# Fitting a minibinder to a HutD family protein

A binder at this site has to satisfy a chemically mixed surface. A helix bearing greasy side chains lies beside polar loops and a set of strands where aromatic rings sit among charges. Covering the nonpolar parts is generally favorable, but polar groups buried along the way need partners to replace the water they lose.

The target was a HutD family protein from *Vagococcus intermedius*, and the binder was a 94-residue minibinder. All structures and outcomes here were predicted by computer, not measured.

Target sequence: MKMGILQDYFKMNRYVEKKYIVKEEYVSTEWTGGITTELYRSPVENDPSNNQSFDFRLSTASISKKNSDFTKLAGYNRIIMSLDKPLVLDHPETSKAKKIHLKPLEAYFFSGDIETRSYGLCQDINLIYKKEINAKMVVIKNSDVKIITDKDSIHLIYAIKSSKITINYKNKSVEDLMIYSGDTVVLEIGMTINYFSIHANSLLILSELSKNQ

Starting binder: KTLNERFVENAMEVDDLTLEYIEKYGKLSKEFKEKRNEVMKLVKKYVKLFAKYDFMTLGDLRGDPEEIEEVEEQMEDVLEEMKEIIEEMKELLQ

This is the structural model for those sequences.
Amino acid sequence: MKMGILQDYFKMNRYVEKKYIVKEEYVSTEWTGGITTELYRSPVENDPSNNQSFDFRLSTASISKKNSDFTKLAGYNRIIMSLDKPLVLDHPETSKAKKIHLKPLEAYFFSGDIETRSYGLCQDINLIYKKEINAKMVVIKNSDVKIITDKDSIHLIYAIKSSKITINYKNKSVEDLMIYSGDTVVLEIGMTINYFSIHANSLLILSELSKNQ
Amino acid sequence: KTLNERFVENAMEVDDLTLEYIEKYGKLSKEFKEKRNEVMKLVKKYVKLFAKYDFMTLGDLRGDPEEIEEVEEQMEDVLEEMKEIIEEMKELLQ
Repeated sequence: MKMGILQDYFKMNRYVEKKYIVKEEYVSTEWTGGITTELYRSPVENDPSNNQSFDFRLSTASISKKNSDFTKLAGYNRIIMSLDKPLVLDHPETSKAKKIHLKPLEAYFFSGDIETRSYGLCQDINLIYKKEINAKMVVIKNSDVKIITDKDSIHLIYAIKSSKITINYKNKSVEDLMIYSGDTVVLEIGMTINYFSIHANSLLILSELSKNQ
Repeated sequence: KTLNERFVENAMEVDDLTLEYIEKYGKLSKEFKEKRNEVMKLVKKYVKLFAKYDFMTLGDLRGDPEEIEEVEEQMEDVLEEMKEIIEEMKELLQ
């Protein structure tokens, strides 16, 4: 039974509805086909005594091999988008004759349960999430957009170019926030945040996740 | 025993020493609290390494085996540092 110092540590890591993550704080790892950089994960820190996996994770990757195999992740779904160059995918088990051709900034959903191979060199962004979670990923480009949802939702905002947002709180207070290029912001709509707006002169990737629990 | 099991055992030993100190002296001294805070910094370090380890072993693309081994070695180093502070805490009970 956990008592004392670990309990004190994890109680201090209370959840915060708003988090700004500077790119210098990201964790990166090299693999045989490139470099993957973790932008955000939930839970942020797993309790090692429980050996729990993540609920969702957002990452970018620099792919430096023409052909790469994605890790199968049973129980997860994935959304991928190339940030710069065309990306071709296939699922050898199910669609040998049908390759998926993605333009830059085109989101593609697939199950983590199936074999997936990529073709092409690119920078991508990848959301991995448990199947119980609903998710979508969209590009916001040079448009004034209001983001409001009917239910509690988590928004992961990755800035390709420095972008401005305005956060509107339920108590009617308003906060302007600049998201600098390469940084990530996490916003949860539902408790104190009512909605937020993305200003024109923006280029960002917005990932929206809704809990079923 | 796995690295995580050793980590939990080290944490439990800190808790046992903390209770023993309070039982013997009535409250924690400044020096004992400082050692416990040093352990808390190591707890933070270990948890961050474990998150990195989890990222590389359950991540979206295959992690480099050599990099995974390096993270495991760093986790083991943290466990040894925790043991060193635990021994210092035992000395404060003298």

A script chose the binder edits, and each trial was compared with the baseline, the best design up to that point.

## Trial 1: V47F

V47F underperformed in silico and was dropped. Val47, on the binder's second helix, had nestled among the target's Tyr9, Phe10, Glu45 and Pro48. The variant could not be placed reliably, so its contacts are unknown, but a phenyl ring may be too bulky for that space.

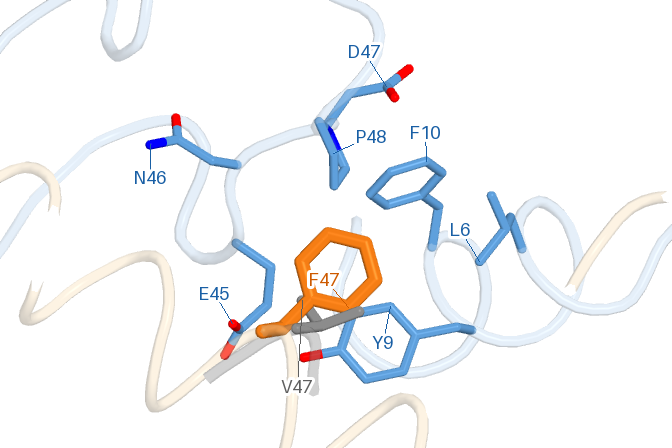
V47F near target Tyr9, Phe10, Glu45 and Pro48, with the old side chain gray, the new one orange and target residues blue. Each close-up shows one of several predicted models, with close polar atoms joined by dashes; the text counts only contacts that most of the models share.

## Trial 2: M40I and D64W

Together, M40I and D64W underperformed by a wide margin in silico, and neither was kept. Met40 in the second helix had lain against the target's Ile5, Asp8 and Tyr9, while the loop residue Asp64 only grazed target Glu30 and Trp31. No dependable binding geometry emerged. Either isoleucine's branching close to the backbone or tryptophan's bulk could have been responsible.

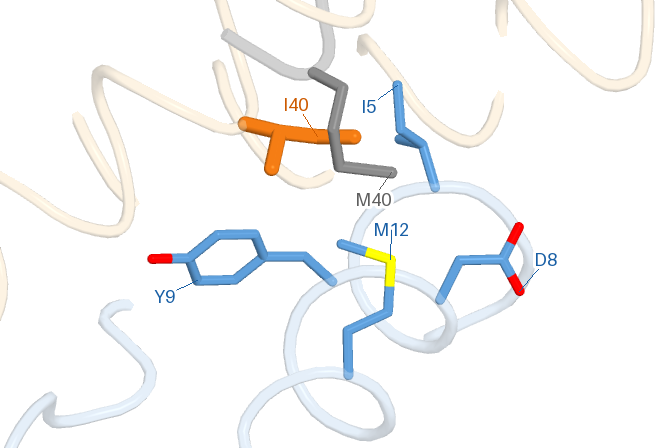
M40I, laid onto the earlier design's pose, with target Ile5, Asp8, Tyr9 and Met12.

## Trial 3: N4S, D15F, V39L and V43I

The combination of N4S, D15F, V39L and V43I underperformed in silico and was discarded. In the binder's first helix, Asn4 and Asp15 had hydrogen-bonded to the target backbone at Pro48 and Ile5, respectively. In the second, Val39 had touched target Ile5, and Val43 had met target Leu6 and Tyr9. The variant's placement was uncertain, so lost hydrogen bonds and crowding both remained possible causes.

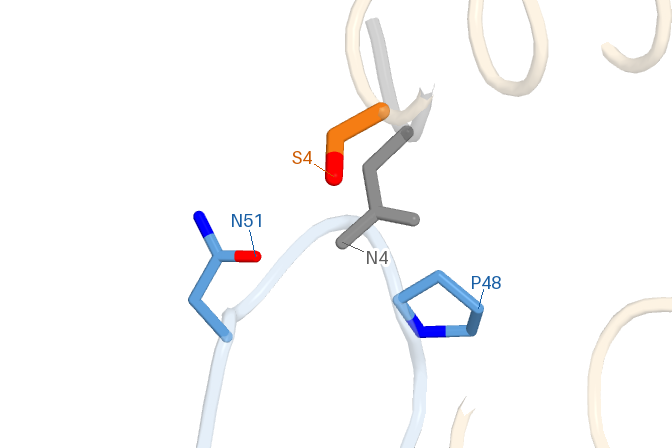
N4S, laid onto the earlier design's pose, with target Pro48 and Asn51.

## Trial 4: F50Y and D54Q

F50Y with D54Q outperformed the baseline in silico, and both were carried forward. In the second helix, Tyr50 kept phenylalanine's packing against target Asn46 and Pro48 and added a hydrogen bond to the backbone of target Gln52. Gln54 replaced aspartate's salt bridge to target Arg41 with a hydrogen bond, stayed bonded to target Asn46 and reached the same Gln52 backbone. Supplying partners to this polar loop plausibly helped, though neither edit can be credited alone.

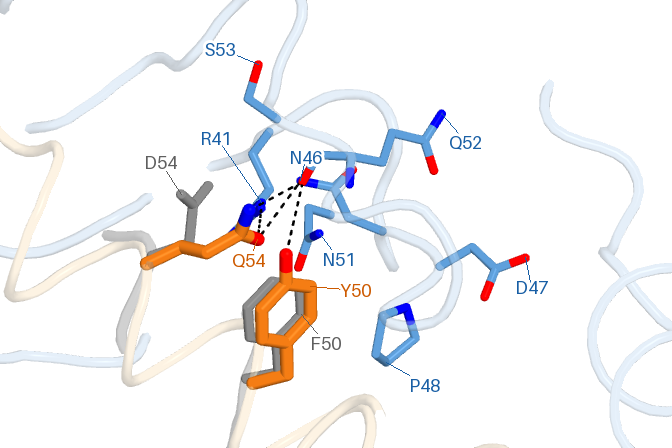
F50Y and D54Q with target Arg41, Asn46, Pro48 and Gln52.

## Trial 5: D15V

D15V underperformed badly in silico and was rejected. The binder's Asp15 had rested on target Gly4 and hydrogen-bonded to the backbone of Ile5, at the start of a target helix. Backbone NH groups in a helix's first turn often need an outside acceptor, which valine's side chain cannot offer. That may explain the result, although the variant gave no trustworthy pose to inspect.

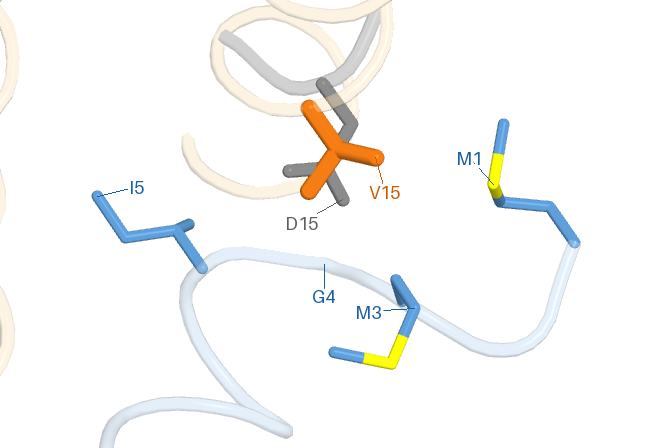
D15V, laid onto the earlier design's pose, with target Met3, Gly4 and Ile5.

## Trial 6: L61R

L61R outperformed in silico and joined the baseline. Leu61, in a binder loop, had touched target Trp31. Arginine packed against the target's Trp31 and Phe70, hydrogen-bonded to its Ser68 and Ser118, and formed a salt bridge with its Asp124. Nearby, binder Asp60 gained a bond to target Ser59, while binder Gln54 lost its bond to target Asn46. Arginine's long stem and charged tip seem compatible with this mixed patch, but the gain cannot be assigned to any particular contact.

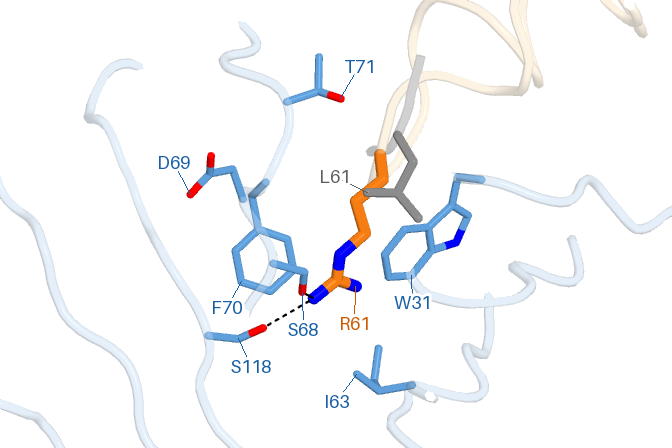
L61R with target Trp31, Ser68, Phe70 and Ser118.

## Trial 7: E67D

E67D made no real difference in silico, so glutamate stayed. Glu67, in the binder's third helix, had hydrogen-bonded to target Thr29 while sitting near the like-charged target Glu30. The shorter aspartate lost that bond and only brushed Glu30, while binder Asp64 picked up contacts with target Trp31 and Thr32. These shifts may have canceled out.

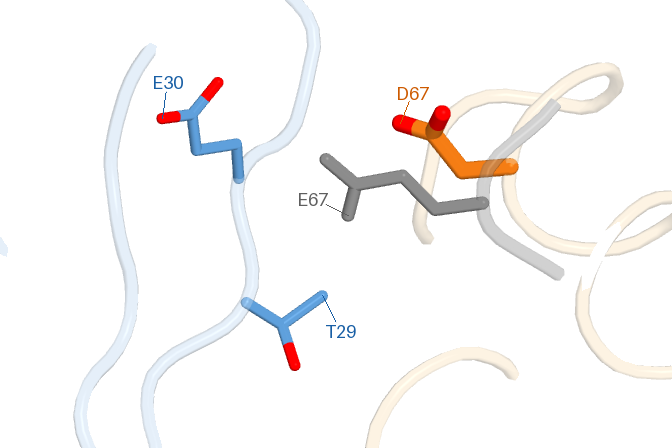
E67D with target Thr29 and Glu30.

## Trial 8: F55M

With F55M, the design outperformed the baseline by a large margin in silico, and the edit was kept. Phe55 in the second helix had spread over the target's strands, touching Val27, Ser28, Thr29, Thr36, Thr37, Glu38 and Arg57. Methionine retained only Val27, Ser28, Thr29 and Glu38. Binder Lys52 and Met56 now packed against target Thr29, although binder Glu67 lost its bond to it.

A flexible chain may fit this largely polar surface better than a rigid ring, letting its neighbors settle. Touching more residues had not made phenylalanine the better choice.

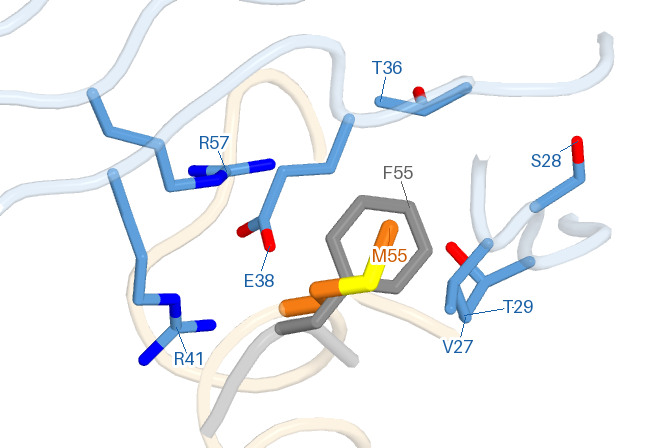
F55M with target Val27, Ser28, Thr29, Glu38 and Arg57.

## Trial 9: V8A, F32W, L58M and R62K

Made together, V8A, F32W, L58M and R62K outperformed in silico, and all four entered the baseline. Ala8 in the first helix still touched target Ser49, and position 32 in the second had no consistent target contact before or after. In the loop, Lys62 preserved arginine's backbone bond to target Thr71. Met58 gave up leucine's backbone bond to target Arg57, but extended its packing from target Phe54 and Leu73 to Ser53 and Tyr76 as well.

Binder Gln54 also regained its bond to target Asn46, while binder Asp60 lost a salt bridge to target Arg78. Fuller coverage of the nonpolar patch is an appealing explanation, but no edit was isolated.

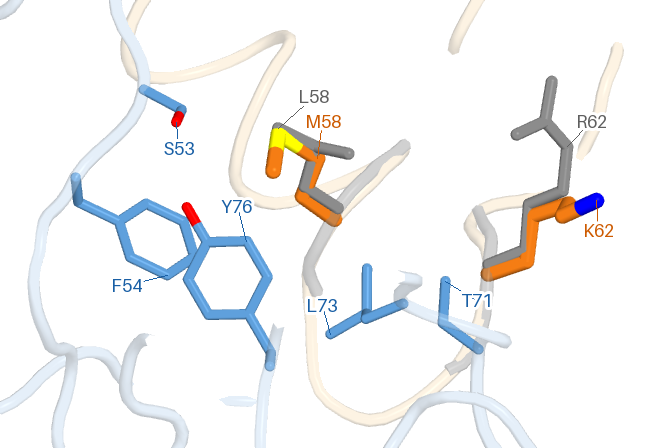
L58M and R62K with target Ser53, Phe54, Thr71, Leu73 and Tyr76.

## Trial 10: M40A, Q54H, D60T and R61N

The set M40A, Q54H, D60T and R61N underperformed severely in silico and was abandoned. The loop residue Asp60 had formed a salt bridge with target Arg57 and hydrogen bonds with target Ser59 and Asn126. The edits removed its charge and that of Arg61, shrank Met40 against the target helix and altered Gln54 beside the polar loop. With so much disturbed and no reliable pose, the cause could not be located.

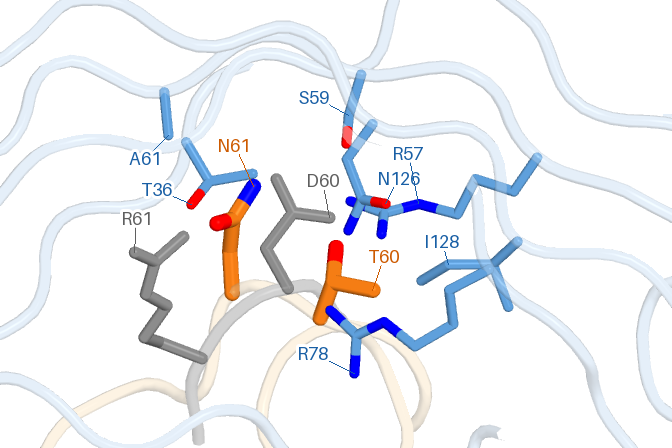
D60T and R61N, laid onto the earlier design's pose, with target Arg57, Ser59, Arg78 and Asn126.

## Trial 11: V39A

V39A performed about as well as the baseline in silico and was not adopted. Alanine in the second helix hardly reached target Ile5, which valine had packed against. Binder Val43 picked up contact with Ile5, perhaps compensating. Elsewhere, the binder loop gained backbone bonds but lost its salt bridge to target Arg57.

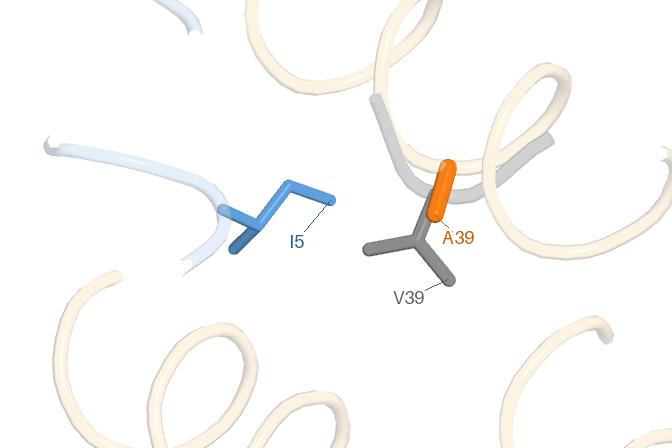
V39A with target Ile5.

## Trial 12: R61L

Reverting with R61L left performance essentially unchanged in silico, and arginine remained. Leucine gave up the side-chain bonds to target Ser68, Ser118 and Asp124 and the packing on target Trp31, but touched target Phe70 and made a backbone bond to target Thr71. Binder Lys62 gained contacts with target Asp69. Arginine's earlier advantage apparently depended on its surroundings, which had since changed at positions including 55, 58 and 62.

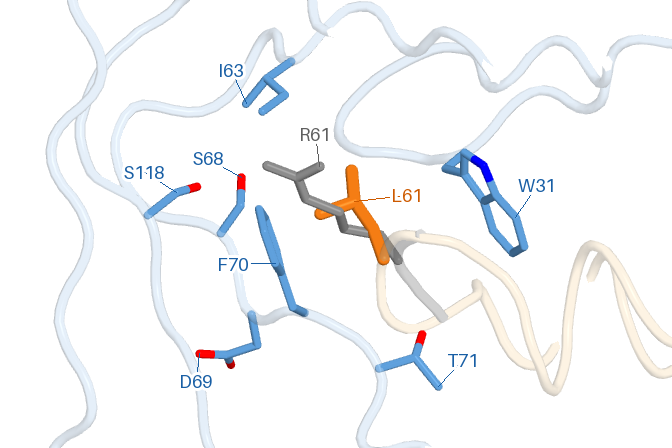
R61L with target Trp31, Ser68, Phe70 and Thr71.

## Trial 13: Y50K

Y50K underperformed sharply in silico and was set aside. The binder's lysine formed a salt bridge with target Glu45 and bonded to the target backbone at Pro48 and Asn50. However, tyrosine's packing on target Asn46 and Pro48 disappeared, along with its bond to target Gln52. Binder Asn4, Ala51 and Gln54 lost hydrogen bonds too. The ring probably seats this target loop in a way that a new charge pair cannot replace.

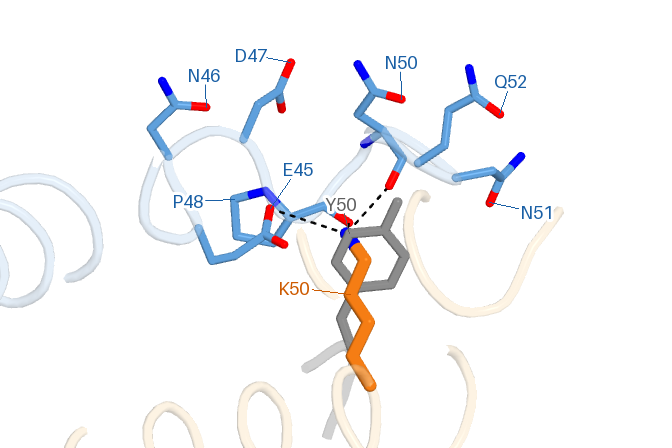
Y50K with target Glu45, Asn46, Pro48, Asn50 and Gln52.

## Trial 14: M40L

M40L roughly matched the baseline in silico, so methionine was retained. The binder's leucine still packed against target Ile5 and Tyr9 but no longer touched Asp8. Covering the hydrophobic side chains of this helix seems to be what matters here.

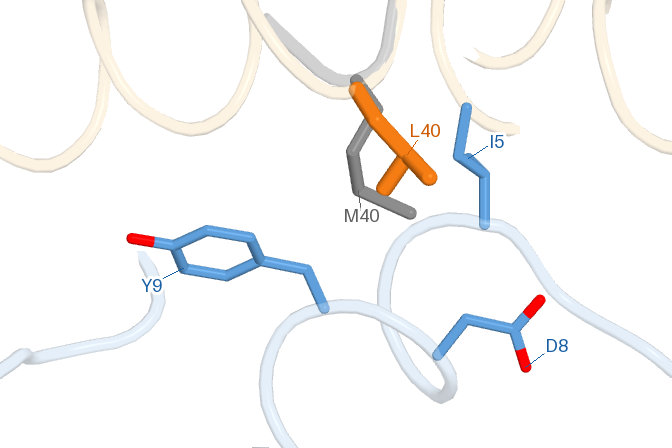
M40L with target Ile5, Asp8 and Tyr9.

## Trial 15: D15S and R61F

D15S plus R61F came out about level in silico, and neither was carried forward. The binder's Ser15 lost contact with target Gly4 but kept the hydrogen bond to the Ile5 backbone, suggesting that a small polar group can serve without a charge. Phe61 traded arginine's polar bonds for packing against target Trp31, Ile63, Ser68, Asp69 and Phe70. Both edits looked tolerable, although opposing effects could have canceled.

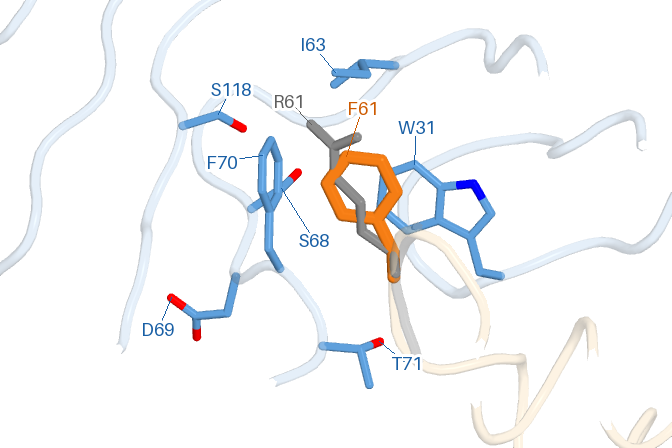
R61F with target Trp31, Ile63, Ser68, Asp69 and Phe70.

## Trial 16: A8S

A8S had no appreciable effect in silico, and alanine stayed. Both small side chains touched target Ser49 from the binder's first helix. The added hydroxyl made no new hydrogen bond to the target, which may be why it offered nothing.

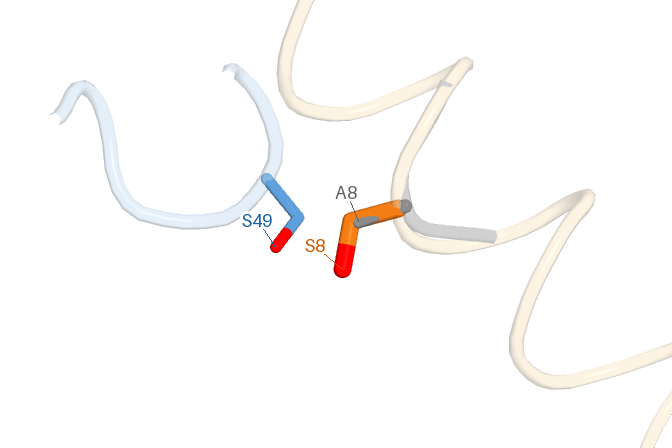
A8S with target Ser49.

## Trial 17: V43A

V43A underperformed in silico and was not kept. Val43 in the second helix had packed against target Leu6 and Tyr9, whereas alanine only skimmed Leu6. Removing valine's methyl groups probably left a gap in the hydrophobic interface.

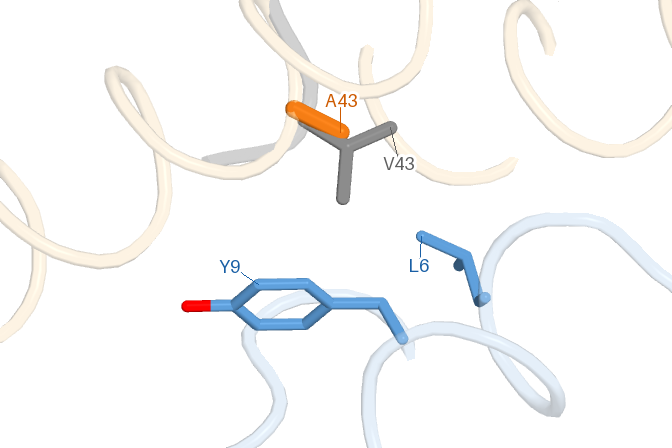
V43A with target Leu6 and Tyr9.

## The resulting design

The best design overall came from trial 9 and carried V8A, F32W, F50Y, D54Q, F55M, L58M, L61R and R62K. It far outperformed the starting binder in silico, with a confidently predicted interface.

Final binder: KTLNERFAENAMEVDDLTLEYIEKYGKLSKEWKEKRNEVMKLVKKYVKLYAKYQMMTMGDRKGDPEEIEEVEEQMEDVLEEMKEIIEEMKELLQ

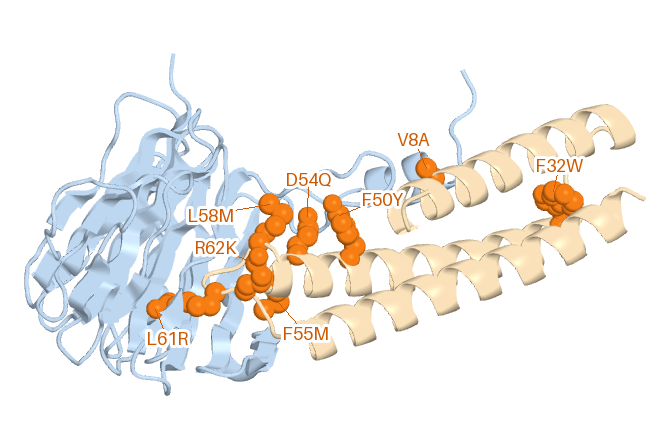
The final complex, with the target pale blue, the binder pale orange and side chains that differ from the start as orange spheres.

## What this target wants

Against the target's helix, the predictions favor closely fitted hydrophobic side chains: valine at binder positions 43 and 47, and methionine or leucine at 40. They favor a small hydrogen-bond acceptor at binder position 15, facing the backbone of target Ile5.

At the target loop from Asn46 to Gln52, they favor the binder's Tyr50 and Gln54 as a pair. Over the strands, flexible Met55 gave the largest gain. In the binder loop, Met58 covered a nonpolar patch and Asp60 sat in a polar network, though neither was tested alone. Position 61, beside target Phe70, accepted arginine, leucine or, alongside D15S, phenylalanine in the final setting. Binder positions 8, 39 and 67 tolerated modest changes.

The predictions argue against valine at 15, alanine at 43, phenylalanine at 47 or 55, and trading the ring at 50 for lysine, even when that creates a salt bridge.